Substitutions in an antibody Fv against an OsmC family protein

The target is an OsmC family protein from Actinomycetes: MRADFTGAHLLHLAAAGCVLNDLYREAGPLGITLDGVRVTARGGFDEGWASTGIVYSVELDTAASAQEQQALVERVDEVAEIPRALRVGTRVERR

The starting Fv, numbered sequentially along each chain, is: VH: EVQLVESGGGLVQPGGSLRLSCAASGFIFSDFRLHWVRQATGKGLEWVSGIFDPPNANYPDSVKGRFTISRENAKNSLYLQMNSLRAGDTAVYYCARAMQMVHGDEIVKPVWGQGTTVTVSS VL: DIQMTQSPSTLSASVGDRVTITCRASQSVGKLLAWYQQKPGKAPKLLIYKADNLESGVPSRFSGSGSGTEFTLTISSLQPDDFATYYCKQARLGYTFGQGTKVEIK

The two are predicted to dock like this:
């Protein structure tokens, strides 16, 4: 396989993809219907190429209340496996 | 617009202490490594300290043990506590936002403040 | 601390000259070296990062080379805007600036 993007792109995509999948998975038990989801992730590195953190954001298209949406995104931030794995070595923060 | 504004410079006697502040605006402060860099009149640049996440702070031998860098992300502020000051610490002190490496060869440019002057003299 | 030694300390040159400034590190810094330009009363401006990458907006007459302990900044044809002081900076262990090279009009 060939790709026109860097390992940094794949790293951030992996975090975002995991959160995306987990939003749909966790919405069911909370009684939330998601009509659309957008997750973006980004991060940087210092001059020595150590990660300076990863941030991700979540946009939801749903009729659920603001309180229900907050409960969902907080739950996903807690349980999502790729963010959890990455937190061993860098900060991964929802914004 | 990205801005860094230093303050807290002044005249101090040898052995004294001074606390510098840097107020940041126009960017997400917590995402960046910050530095203090100084320059004595007619002399070159000297890196003084850097910090990202506490306790991730570092210092050159010339100031280690005397200077302490800190940050308050909620206030978009960077600080430098300078103790046991010497005549050799006299300089303009710059606050700087570090260069950040992004996606291969792309970078986010470093940004410098205008500086605050520290004079250590009897 | 990694020591950075620049040479020469001062260089007199004319517009159109090829200018070469060198920087030597006391131990290997790989390619973690940047070059900055500073004019009086101004903050330093980044020219080159990772030893040989030209920063956006910097004229192509500037180039960098080297790795490990020996690095060179070259200005292929000096222009009036290039009279300034130049610094190298290592980024492997904290930062260390070279002492600077002042480029003056001959």
């Amino acid at each position: 396989m060939r790709a026109d993007f860097t390992g940094a792109h794949l790293l951030h995509l992996a975090a975002a993809g995991c959160v995306l999948n987990d939003l749909y998975r966790e919405a069911g038990p909370l009684g939330i219907t998601l009509d659309g989801v957008r997750v973006t992730a980004r991060g940087g590195f210092d001059e020595g190429w150590a990660s300076t953190g990863i941030v991700y954001s979540v946009e939801l298209d749903t009729a659920a209340s603001a309180q229900e949406q907050q409960a969902l995104v907080e739950r996903v931030d807690e349980v999502a496996e790729i963010p959890r794995a990455l937190r061993v070595g860098t900060r991964v923060e929802r914004r | 617009e990205v801005q860094l504004v230093e303050s807290g410079g002044g005249l101090v006697q040898p052995g004294g202490s001074l606390r510098l502040s840097c107020a940041a605006s126009g960017f997400i402060f917590s995402d960046f490594r910050l530095h203090w860099v100084r320059q004595a009149t007619g002399k070159g640049l000297e890196w003084v300290s850097g910090i990202f996440d506490p306790p991730n702070a570092n210092y050159p031998d010339s100031v280690k043990g005397r200077f302490t860098i800190s940050r308050e992300n909620a206030k978009n502020s960077l600080y430098l506590q300078m103790n046991s000051l010497r005549a050799g610490d006299t300089a303009v002190y710059y606050c700087a936002r570090a260069m950040q490496m992004v996606h291969g060869d792309e970078i986010v440019k470093p940004v410098w403040g205008q500086g605050t002057t520290v004079t250590v003299s009897s | 601390d990694i020591q950075m030694t620049q040479s020469p300390s001062t260089l007199s040159a004319s517009v159109g000259d090829r200018v070469t400034i060198t920087c030597r590190a006391s131990q290997s810094v790989g390619k973690l070296l940047a070059w900055y330009q500073q004019k009086p009363g101004k903050a330093p401006k980044l020219l080159i990062y990772k030893a040989d990458n030209l920063e956006s907006g910097v004229p192509s007459r500037f180039s960098g080379s080297g790795s490990g302990t020996e690095f060179t900044l070259t200005i292929s044809s000096l222009q009036p805007d290039d009279f300034a002081t130049y610094y190298c900076k290592q980024a492997r262990l904290g930062y260390t600036f070279g002492q600077g090279t002042k480029v003056e009009i001959k």

All structures and binding outcomes here are computed predictions, not measurements.

The first mutant is H:F52L, in CDR-H2, where the phenylalanine rests against T52 of the target (H: and L: mark the heavy and light chains, and target residues have no prefix). It is a better predicted binder and becomes the template for further substitutions. Leucine keeps the contact with T52, which suggests that a smaller aliphatic side chain fits this spot more comfortably than a ring.

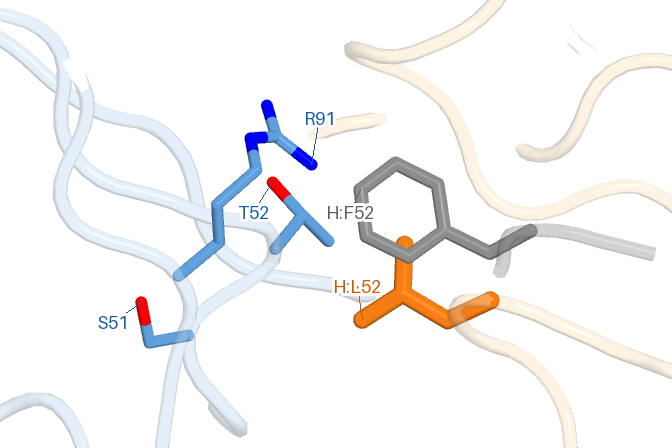
H:F52L, with the old side chain in gray, the new one in orange, and target residues S51, T52 and R91 in blue. Dashes in these pictures mark polar contacts in a single prediction; some don't hold up in repeat predictions, and the text doesn't count them.

Next, H:I28P replaces an isoleucine that grazes target R95, and H:L52Y replaces the leucine on T52. The calculation strongly disfavors the pair. Neither new residue can be placed reliably, so it is only a guess that proline distorts CDR-H1 or that tyrosine is too bulky.

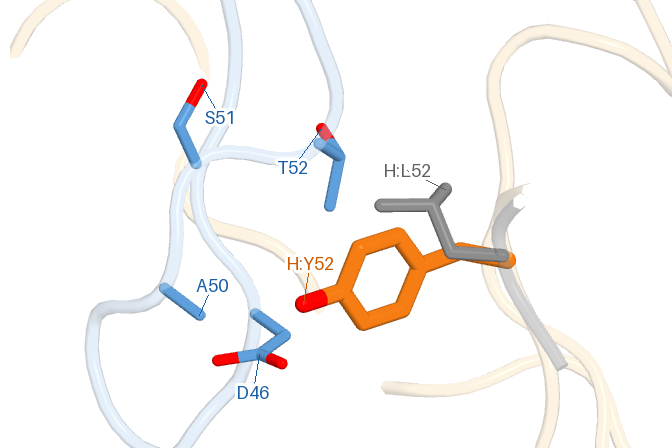
H:L52Y with target residues D46, A50, S51 and T52.

H:I28L changes the same lightly touching isoleucine, this time with H:R33L, which removes an arginine salt-bridged to D46. The result is a large predicted loss. There is no trustworthy pose to inspect, though taking a positive charge away from an acidic target loop is a plausible cause.

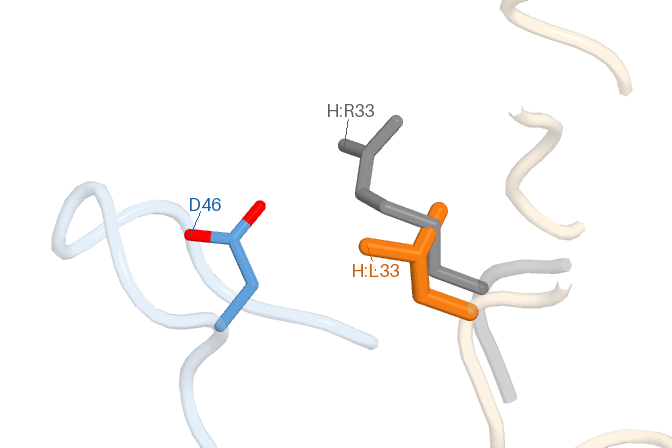
H:R33L with target residue D46.

H:R33E reverses the charge facing D46, while H:L52F restores the original ring at the T52 contact. This mutant is a far poorer predicted binder, and its pose is also uncertain. Phenylalanine has already fared worse than leucine, and glutamate would probably repel D46, so both may contribute.

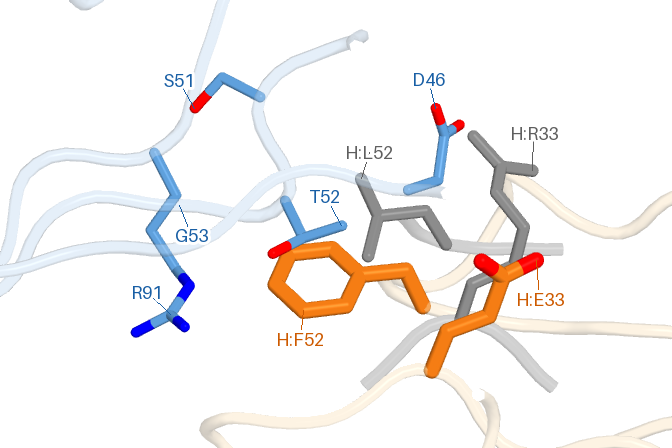
H:L52F and H:R33E with target residues D46, S51, T52, G53 and R91.

H:M99Y and L:Y95R converge on E47, which the CDR-H3 methionine packs against and the CDR-L3 tyrosine only brushes in the template. Together they are predicted to be beneficial, and both are kept. H:Y99 still lies against E47, while L:R95 packs there too and forms salt bridges with D46 and E47. Elsewhere, H:D31 and H:Q100 gain contacts with T52 and L:L32 meets W49, although H:Q100 leaves G44 and H:H103 loses its hydrogen bond to H9. Better charge pairing with the acidic loop is an attractive explanation, but this mutant cannot separate the substitutions.

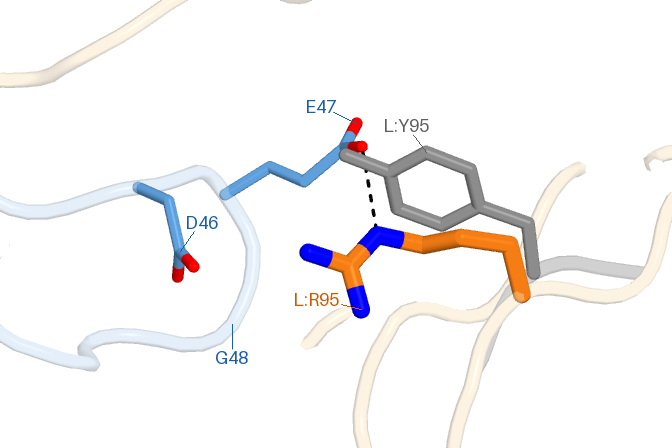
L:Y95R with target residues D46, E47 and G48.

The next mutant combines H:S30I and H:H103D. The serine makes a backbone hydrogen bond with target R91 and also hydrogen-bonds to target R95; the histidine leans on H9 in a target helix. The pair is favored by the calculation and joins the template. H:I30 now packs against R91, and H:D103 lies against R42 with a main-chain hydrogen bond to the backbone of G43. The gain could come from nonpolar contact with the long R91 side chain, from pairing CDR-H3 with the target strand, or from both.

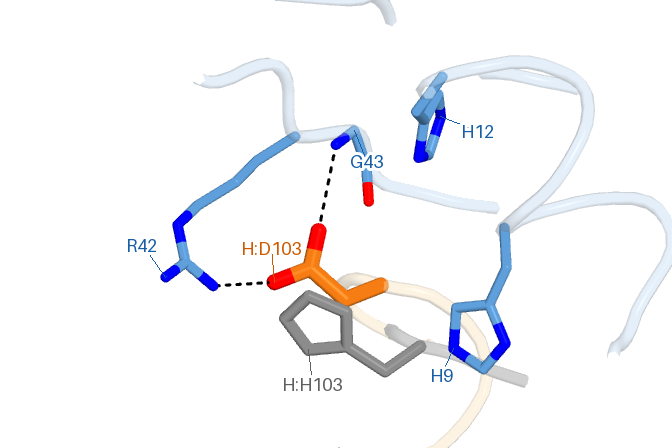
H:H103D with target residues H9, H12, R42 and G43.

H:D31Q alters an aspartate that has salt bridges to target R91 and R95 and a backbone hydrogen bond with T52, and H:L52V shortens the leucine on T52. They are expected to reduce affinity sharply. The T52 contacts survive and new ones appear at D46, E47 and T90, but neutral glutamine cannot keep the salt bridges. That is the likeliest cost, although valine may share the blame.

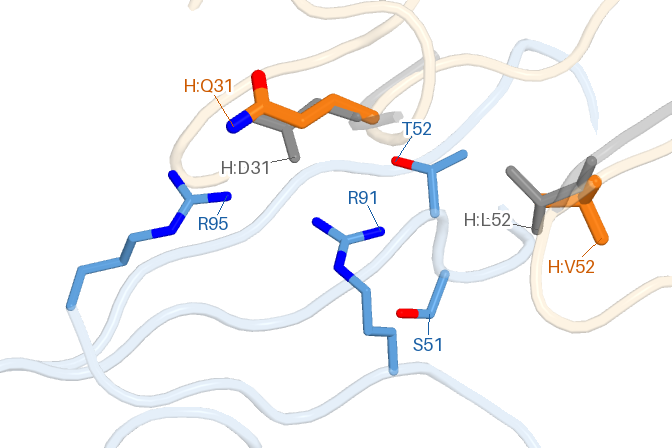
H:D31Q and H:L52V with target residues S51, T52, R91 and R95.

H:P55S changes a proline with no consistent target contact, and H:A98P an alanine that just reaches E47. This brings a predicted gain, and both are carried forward. H:S55 still has no stable partner, whereas H:P98 sits against E47. H:E106 acquires a salt bridge to R42, H:R33 trades its salt bridge with D46 for packing, and H:D31 comes near the like-charged E93. Proline may hold CDR-H3 in a helpful shape, though a more flexible CDR-H2 could also matter.

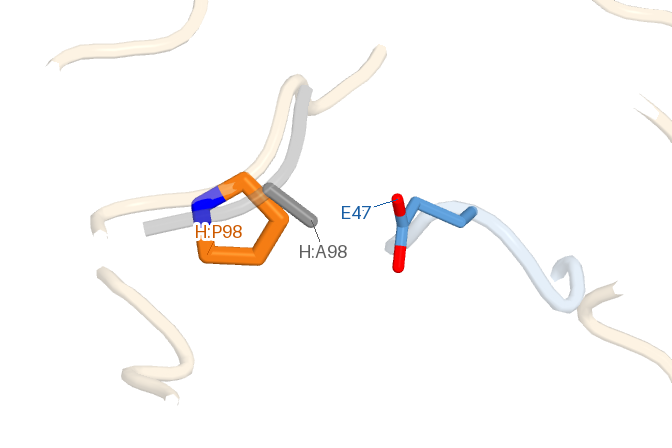
H:A98P with target residue E47.

On its own, H:Y99S removes the ring that covers E47. It is predicted to be deleterious. Serine makes only glancing contact with D46 and E47, and both the packing of H:I28 on target R95 and the H:E106 salt bridge disappear. The position seems to need enough bulk to reach the loop.

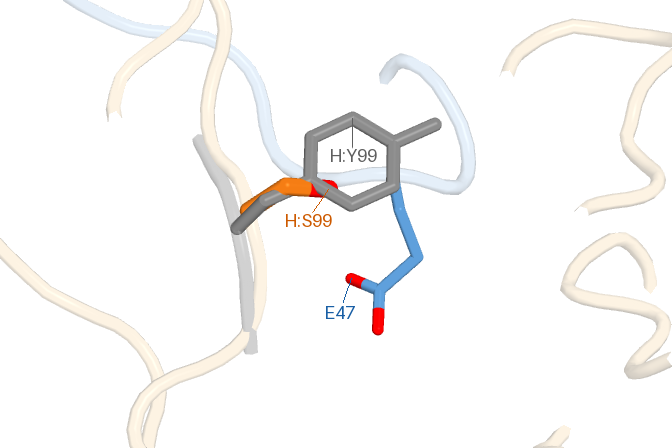
H:Y99S with target residue E47.

Another single substitution, H:L52D, puts a carboxylate in place of the leucine against T52. The mutant is a poorer predicted binder. The packing is gone, the aspartate sits close to D46, and H:E106 again loses R42. Repulsion and lost nonpolar contact probably act together.

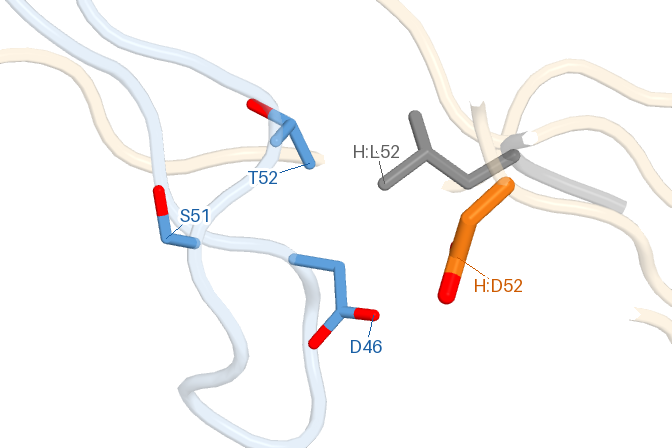
H:L52D with target residues D46, S51 and T52.

H:D31T replaces the aspartate paired with target R91 and R95, while L:L32W enlarges a CDR-L1 leucine lying over G48 and W49. The predicted loss is large. Threonine keeps the backbone hydrogen bond with T52 but not the salt bridges, and tryptophan retains W49 but not G48. As with glutamine, the result points to a need for negative charge at H:31, though neither mutant isolates it.

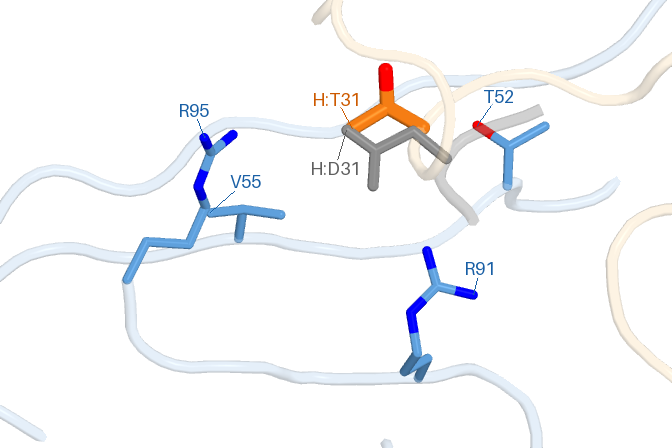
H:D31T with target residues T52, V55, R91 and R95.

Within CDR-H3, H:P98K replaces the proline on E47, and H:V102Y a valine that skims R42, G43 and G44. This combination is heavily disfavored by the calculation. Lysine still touches E47, tyrosine settles onto the strand, and H:R33 regains its salt bridge, but H:D103 loses its packing on R42 and its hydrogen bonds to G43. The added bulk or the missing proline may pull the loop out of register with the strand.

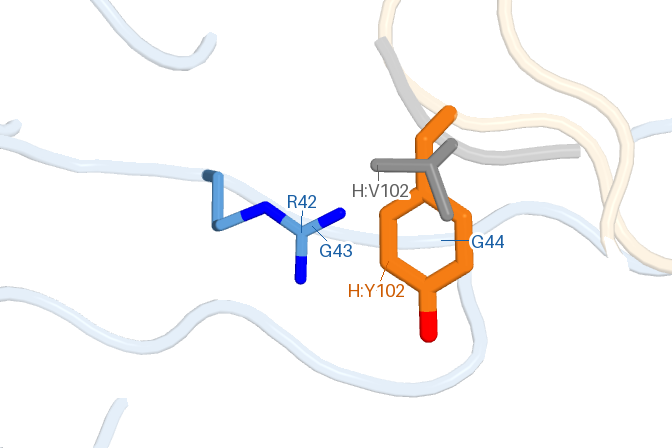
H:V102Y with target residues R42, G43 and G44.

In CDR-L3, L:K89R changes a lysine salt-bridged to E47, and L:R95L the arginine that engages D46 and E47. The pair is expected to reduce affinity. L:R89 preserves the bridge to E47 and H:D103 adds a backbone hydrogen bond with T6, but L:L95 hardly reaches E47. The loss of charge pairing at L:95 is the most likely reason.

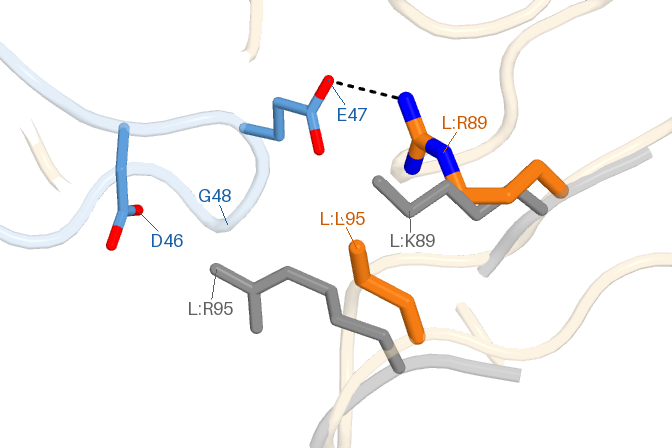
L:R95L and L:K89R with target residues D46, E47 and G48.

H:I28H and L:L32Y put rings in place of the isoleucine now packed against target R95 and the leucine on G48 and W49. They are predicted to be neutral, and the template is unchanged. The new residues keep the same partners, and H:D103 again picks up T6. Both sites appear to tolerate some variety if the packing is preserved.

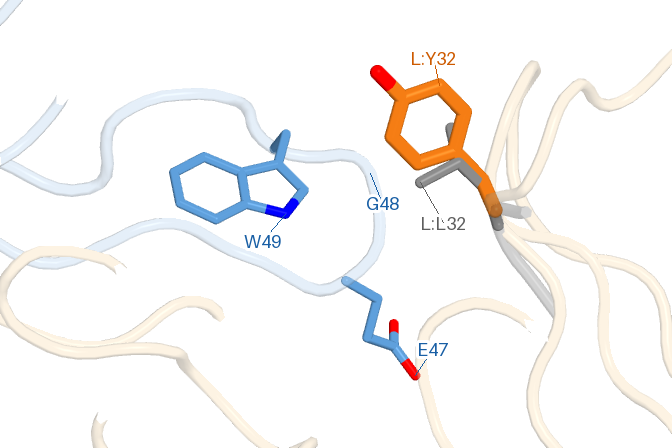
L:L32Y with target residues E47, G48 and W49.

H:I30V trims the side chain against R91, and H:Y99F removes the hydroxyl from the ring against E47. Predicted binding is about the same, so neither is adopted. Both contacts persist, suggesting that valine is large enough at H:30 and that the ring matters more than the hydroxyl at H:99.

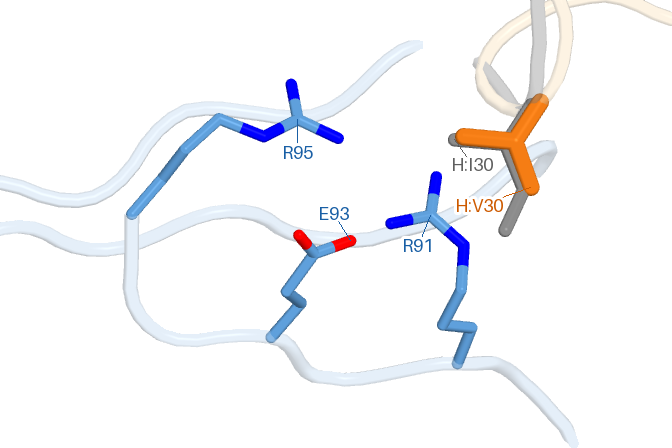
H:I30V with target residues R91, E93 and R95.

The best design carries H:S30I, H:F52L, H:P55S, H:A98P, H:M99Y, H:H103D and L:Y95R. It is a far better predicted binder than the starting Fv, and its interface is modelled with confidence. Its sequence is: VH: EVQLVESGGGLVQPGGSLRLSCAASGFIFIDFRLHWVRQATGKGLEWVSGILDPSNANYPDSVKGRFTISRENAKNSLYLQMNSLRAGDTAVYYCARPYQMVDGDEIVKPVWGQGTTVTVSS VL: DIQMTQSPSTLSASVGDRVTITCRASQSVGKLLAWYQQKPGKAPKLLIYKADNLESGVPSRFSGSGSGTEFTLTISSLQPDDFATYYCKQARLGRTFGQGTKVEIK

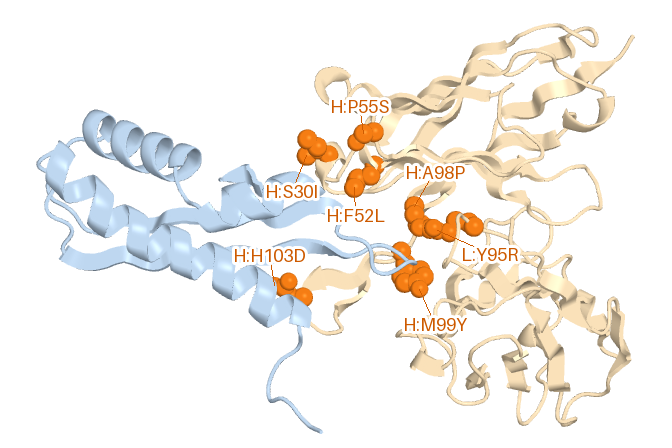
The final complex, with the target in pale blue, the binder in pale orange, and side chains that differ from the start as orange spheres.

The predictions favor a binder that meets the acidic D46–E47 loop with positive charge and close packing. L:K89 and L:R95 supply the salt bridges, L:Y36 hydrogen-bonds to E47, H:R33 lies against D46, and H:P98 and an aromatic ring at H:99 cover E47. The basic patch of target R91 and R95 appears to want the opposite charge, an aspartate at H:31, with isoleucine or valine beside it at H:30. Leucine is the best residue tried at H:52 against T52, and leucine or tyrosine serves at L:32 over G48 and W49. Along the target strand, the favored CDR-H3 pairs backbone to backbone, H:M101 with F45 and H:D103 with G43, while H:E106 reaches R42.

The clearest things to avoid are an acid or a return to phenylalanine at H:52, and a side chain as small as serine at H:99. Less directly, the paired substitutions argue against removing the charges of H:D31, H:R33 or L:R95, and against CDR-H3 changes that add packing at the expense of the hydrogen bonds to G43.